The target was FlgB from Acidimicrobiaceae, a rod protein of the bacterial flagellar basal body.

Target sequence: MGSTSIQALQFALDGLTAQQHAIANNLANVNTPGFQATNVSFQSSLSNALANGGTASATLSPSTNPESLDGNNVSTGNQLVRLQNNALAYQAVSDQLTTQFKILSGSMGGQF

The site was almost entirely helical. It offered nonpolar side chains such as L9, F42, L50, L88 and V93, small alanines such as A89 and A92, and polar groups such as Q43, S47, N85 and Q96. The binder was a nanobody, numbered here sequentially along its chain.

Starting binder: EVQLVESGGGLVQAGGSLRLSCVASGIIILITKMAWYRQPPGNERDWVATIYFFETDYADSVKGRFTVSRDNAKNTLYLQMNSLEPEDTATYYCWDDDNKIWGQGTLVTVSS

At the start, the binder's CDR1 laid I28, L30 and I31 against the target's S5 to A12 and A92 to Q96 stretches. In CDR2, F53 reached the target's L16, F42, A89 and V93, with F54 alongside on L88, A89 and A92. The binder's T32 and N99 hydrogen bonded to the target's S47, and its D98 lay nearby. All structures and outcomes here were computed, and none was confirmed by experiment.

In trial 1, giving the binder G26E, F53M and F54P was predicted to make it bind far worse than the starting design. The variant could not be placed reliably on the target. G26 had made no steady contact, whereas both phenylalanines had covered nonpolar surface. Losing their rings was a plausible cause, although the substitutions were not tested separately.

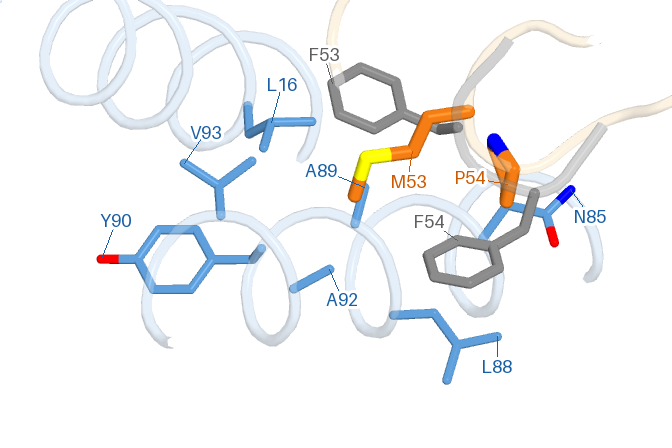
F53M and F54P overlaid on the earlier pose near the target's L16, L88, A89 and V93, with old side chains gray, new ones orange and target residues blue. Only one of the repeated predictions is pictured each time, with dashes for its possible hydrogen bonds; a bond that most other predictions lack is treated as absent in the text.

According to the prediction for trial 2, the T32I, Y52L, F54Y variant bound better than the starting design, and it became the current lead. I32 gave up threonine's hydrogen bond to the target's S47 and grazed L50. L52 settled against the target's Q43, where tyrosine had only brushed F42. Y54 kept the old ring's contacts and also reached the target's N85. The gain belonged to the set as a whole.

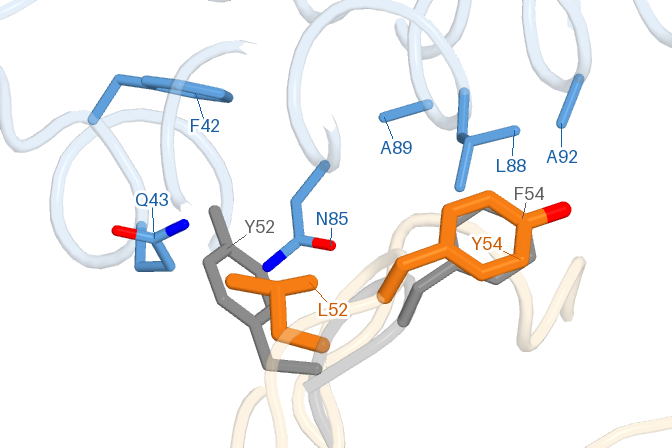
F54Y and Y52L with the target's F42, Q43, N85, L88, A89 and A92.

In trial 3, I32V, Y54F and D98N together disfavored binding in the model. The shorter V32 brushed the target's S47 instead of L50, and F54 touched the same residues as tyrosine had. N98 hydrogen bonded to the target's S47, including its backbone, and met A51. Added hydrogen bonding thus did not guarantee a better design, though the contacts singled out no cause.

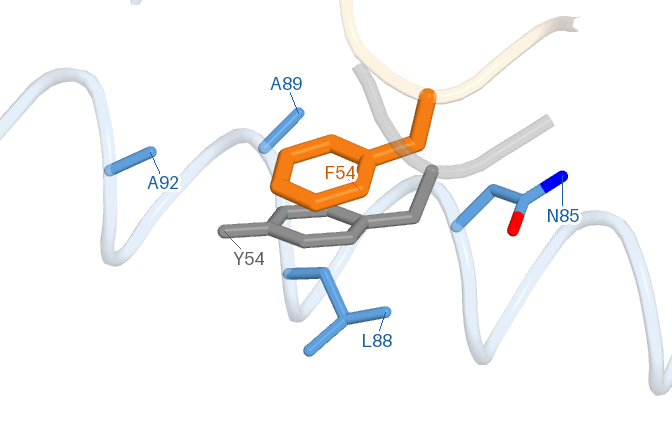
Y54F with the target's N85, L88, A89 and A92.

The bottom line on trial 4, D98A, was improved predicted binding, and the substitution was carried forward. Aspartate had hydrogen bonded to the target's S47, while alanine only lightly touched S47 and A51. A charged group pays to shed water at an interface, and this bond may not have repaid the cost. The binder's I28 also gained the target's Q96 and Q100, and I31 gained L50, but those shifts had appeared in trial 3 too and could not alone explain the gain.

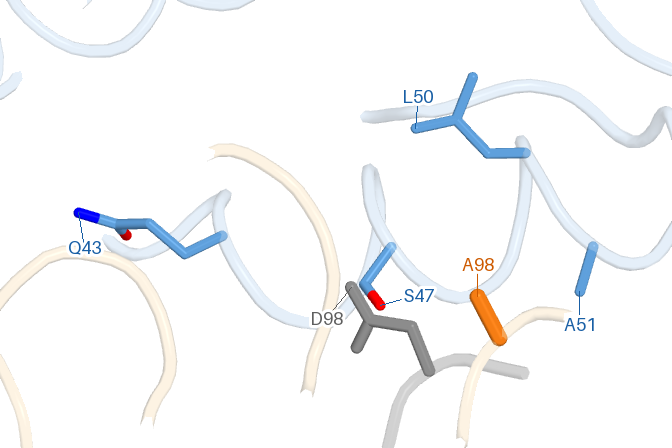
D98A with the target's Q43, S47, L50 and A51.

With K33R, F53L and Y54P in trial 5, the binder was expected to bind far worse than the current lead. No trustworthy complex emerged. K33 had bonded to the target's S47 through its backbone, which arginine could in principle also do. Suspicion therefore fell on the CDR2 substitutions, which again removed both rings and introduced a backbone-constraining proline.

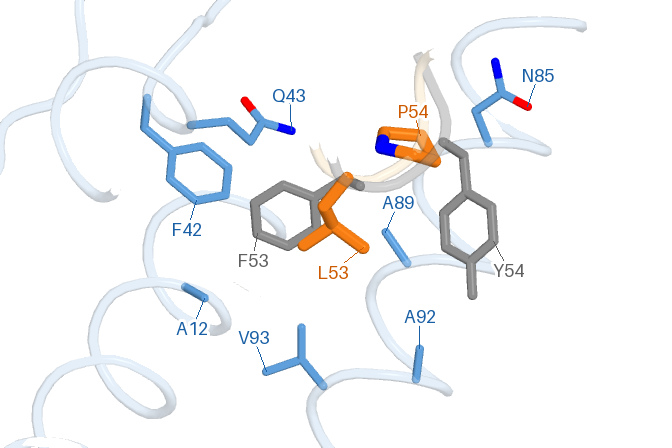
F53L and Y54P with the target's F42, Q43, N85, A89 and A92.

In trial 6, the I28L, L30M, Y54V variant was predicted to bind far worse than the current lead, and its position on the target was uncertain. I28 had rested on the target's Q96 and Q100, and L30 on A92 and V93. All the new side chains were hydrophobic, which suggested that shape and reach mattered as well as nonpolar character.

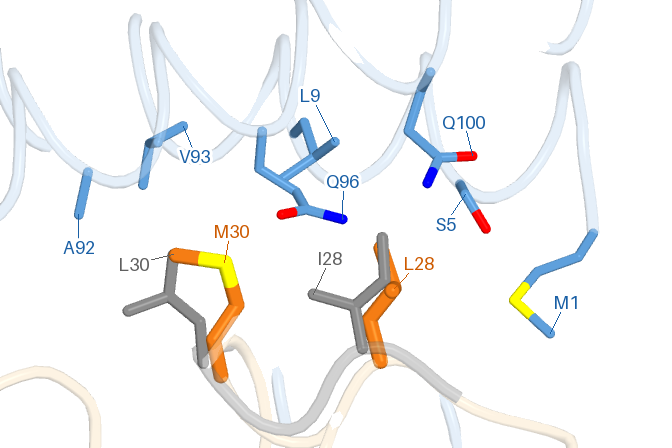
I28L and L30M with the target's L9, A92, V93, Q96 and Q100.

In trial 7, Y54G alone strongly disfavored predicted binding. Tyrosine had spread across the target's N85, L88, A89 and A92, and with glycine there was no dependable binding arrangement. Alanines leave shallow space on a helix that a flat ring can cover. Glycine covers none of it and may also have loosened the loop.

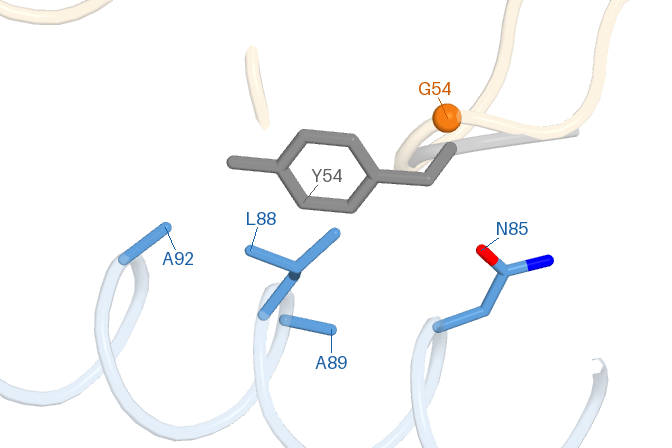
Y54G overlaid on the earlier pose, with the target's N85, L88, A89 and A92.

For I28S, I32E and L52T in trial 8, the computed verdict was much poorer binding. The model found no convincing fit. The old side chains had met the target around Q96, L50 and Q43, respectively, and each gave way to something polar. Lost nonpolar contact, or a charge near the target's L50, could have been responsible.

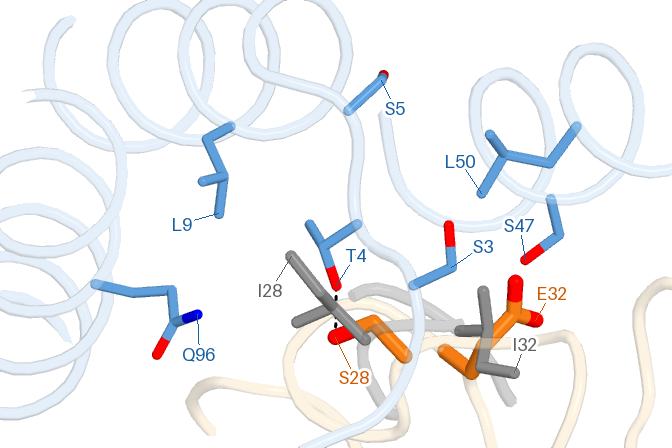
I28S and I32E with the target's S5, L9, S47, L50 and Q96.

Given L30Q, L52F and F53L in trial 9, the binder was predicted to bind far worse. Its placement was again unreliable. Glutamine put a polar amide where L30 had met the target's A92 and V93, position 52 grew bulkier beside Q43, and position 53 lost the ring that had met F42 and A89. Any of these might have contributed.

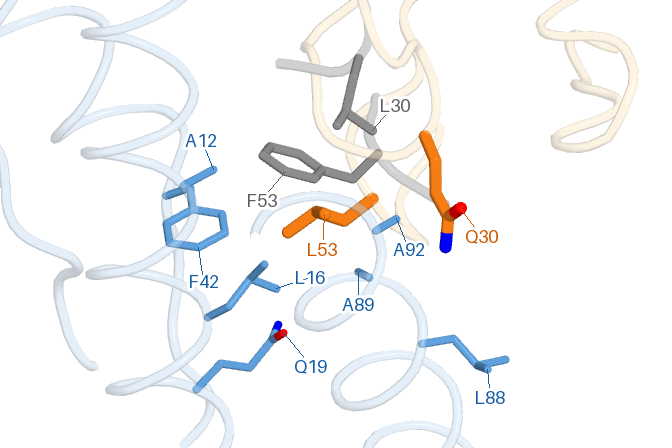
F53L and L30Q with the target's L16, F42, L88, A89 and A92.

According to the prediction for trial 10, the I28T, Y54Q, N99R variant bound far worse than the current lead. T28 formed a hydrogen bond with the target's Q96, and R99 leaned on A51. However, Q54 retained only the target's L88 and A89, and the neighboring F53 traded A89 for A12. The new bond apparently did not offset thinner coverage of the helix bearing A89.

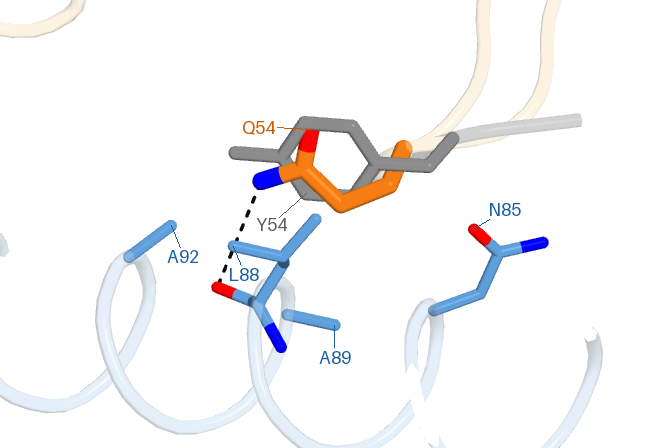
Y54Q with the target's N85, L88, A89 and A92.

In trial 11, L30F, L52S and A98E strongly disfavored binding in the model, which gave no credible arrangement. The set added bulk against the target's A92 and V93, shortened the side chain facing Q43, and restored a negative charge near S47. That last change ran opposite to D98A, but its share of the loss was unknown.

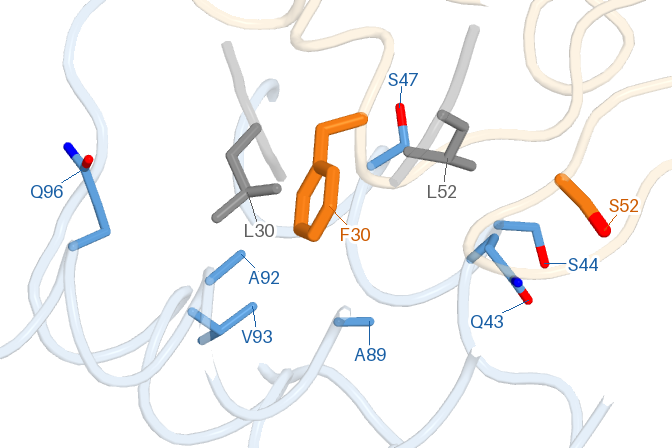
L30F and L52S with the target's Q43, S47, A92 and V93.

The bottom line on trial 12, which combined G26A, I31L and N99D, was improved predicted binding, and this variant became the current lead. A26 stayed clear of the target, and L31 met the target's L9 and L50 just as isoleucine had. D99 sat more firmly against the target's A51, as did the binder's I32 against L50. A snugger fit in this region was a reasonable reading, but no one substitution could be credited.

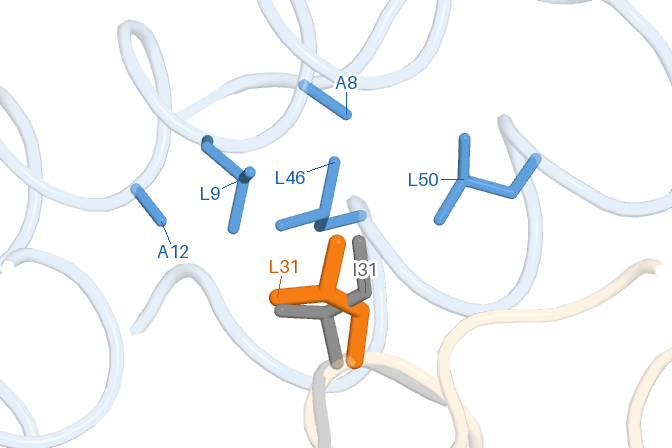
I31L with the target's A8, L9, A12, L46 and L50.

Given E55D in trial 13, the binder was expected to bind about as well as before, so E55 was retained. Both acids just grazed the target's N85. At this edge of the interface, shortening the side chain while keeping its charge seemed to matter little.

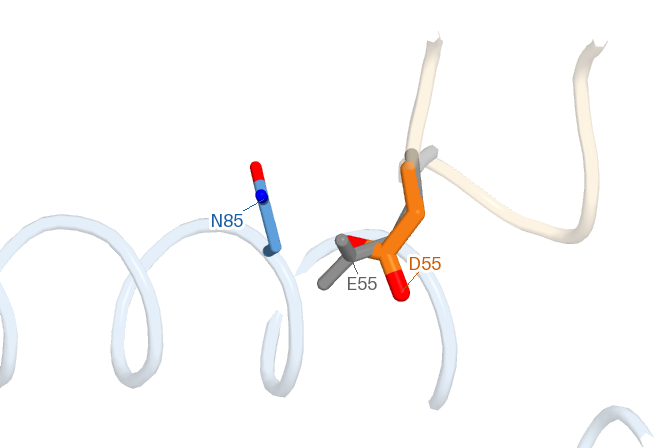
E55D with the target's N85.

In trial 14, the I28F, L30N, L31K variant was predicted to bind far worse than the current lead. It had no well-defined position on the target. Besides enlarging residue 28 beside the target's Q96, it replaced the leucines facing A92, V93, L9 and L50 with an amide and a charge. Those nonpolar target side chains offered no partners for either group, which probably hurt.

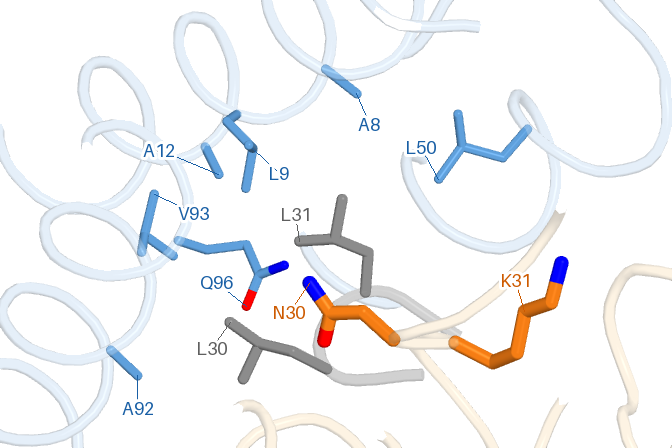
L30N and L31K overlaid on the earlier pose, with the target's L9, L50, A92 and V93.

In trial 15, Y54D strongly disfavored predicted binding, leaving the complex unresolved. Aspartate is short and charged, so it was probably unable to replace tyrosine's broad contact with the target's L88, A89 and A92.

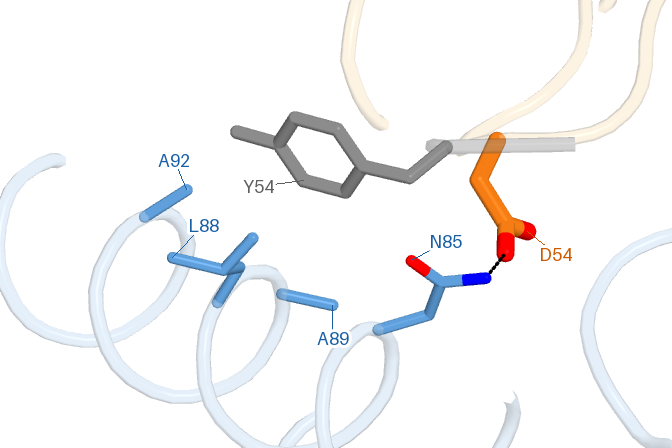
Y54D with the target's N85, L88, A89 and A92.

For E55S in trial 16, the computed verdict was poorer binding. Serine lost glutamate's light touch on the target's N85. Since aspartate had been tolerated, a carboxylate here seemed useful, although so faint a contact did not fully explain the drop.

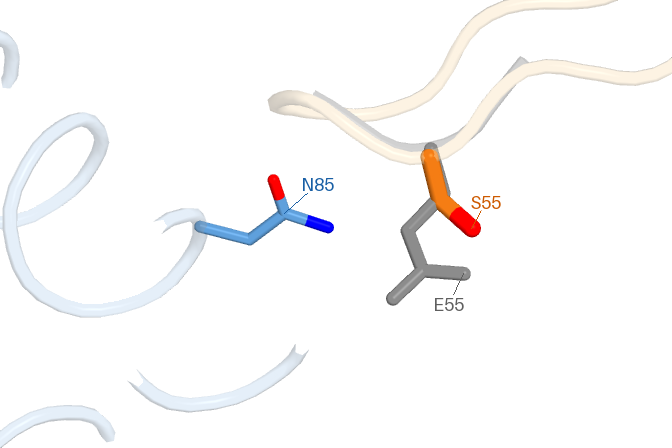
E55S with the target's N85.

With Y54S in trial 17, the binder was expected to bind far worse. Serine merely brushed the target's N85 and left L88, A89 and A92 behind. The binder's I28 and L31 picked up the target's S5 and A8, without making up the loss. A hydroxyl without the ring was apparently not enough.

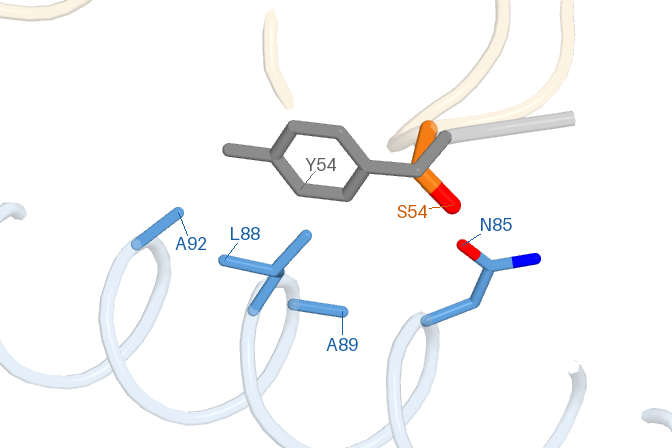
Y54S with the target's N85, L88, A89 and A92.

According to the prediction for trial 18, the L52F variant bound worse than the current lead. Phenylalanine touched more of the target, adding S44 and S47 to Q43. Yet the binder's I32 lost its contact with the target's L50, K33 lost its backbone bond to S47, and F53 lost A89. The larger ring seemed to gain its own contacts by displacing its neighbors.

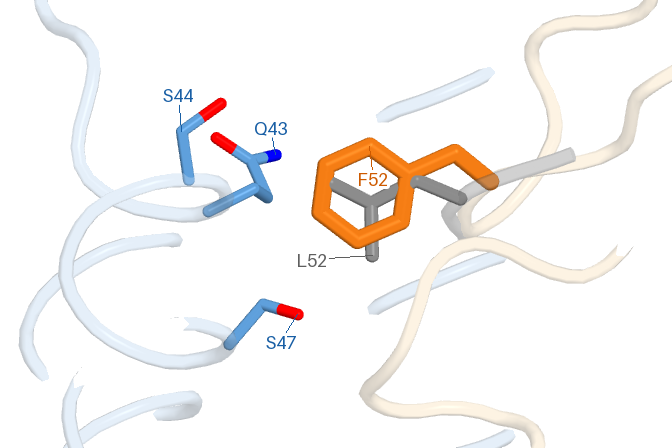
L52F with the target's Q43, S44 and S47.

In trial 19, L30W strongly disfavored binding in the model, and no reliable placement was found. Leucine had fitted against the target's A92 and V93, where tryptophan was probably too large. Since smaller polar residues had also appeared only in poorer variants, this position seemed to need both modest size and nonpolar character.

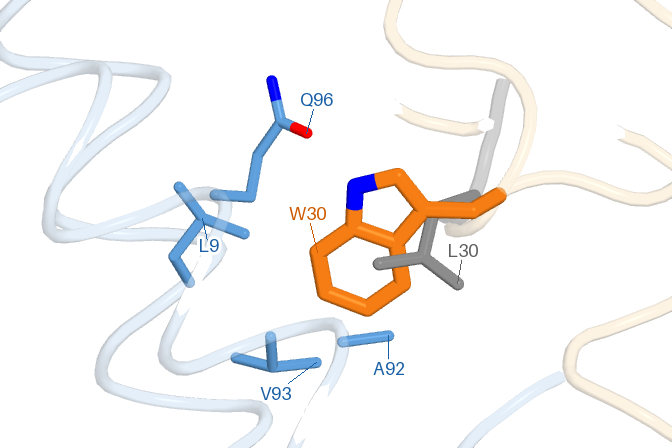
L30W overlaid on the earlier pose, with the target's L9, A92, V93 and Q96.

The best design overall came from trial 12 and carried G26A, I31L, T32I, Y52L, F54Y, D98A and N99D. It was predicted to bind far better than the starting design, with a confidently modelled interface.

Final binder: EVQLVESGGGLVQAGGSLRLSCVASAIIILLIKMAWYRQPPGNERDWVATILFYETDYADSVKGRFTVSRDNAKNTLYLQMNSLEPEDTATYYCWDDADKIWGQGTLVTVSS

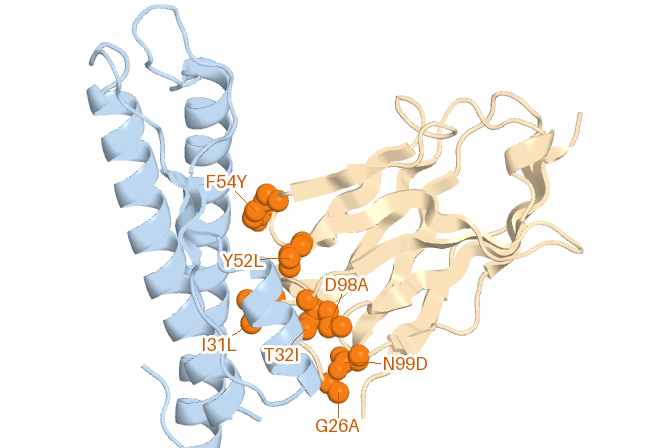
The final complex, with the target pale blue, the binder pale orange and side chains that differ from the start as orange spheres.

For this target, the predictions favored a mostly nonpolar surface built from CDR1 and CDR2. The clearest need was an aromatic ring at binder position 54, tyrosine in the best design, lying over the target's N85, L88, A89 and A92. Beside it, F53 covered the target's F42, Q43 and A89, though it was never changed alone. Leucine suited position 30 against the target's A92 and V93, and position 52 against Q43. Branched aliphatic side chains at 28, 31 and 32 served the target's Q96, L9 and L50, on evidence from combined substitutions.

Around the target's S47 and A51, the predictions favored alanine over aspartate at binder position 98, in a fit that kept the backbone bond from K33 and accommodated D99. They also favored an acid at position 55. They argued against small or charged residues at 54, large rings at 30 or 52, and probably polar replacements in the nonpolar part of CDR1. Extra hydrogen bonds or contacts offered no predicted benefit when they came at the expense of the surrounding fit.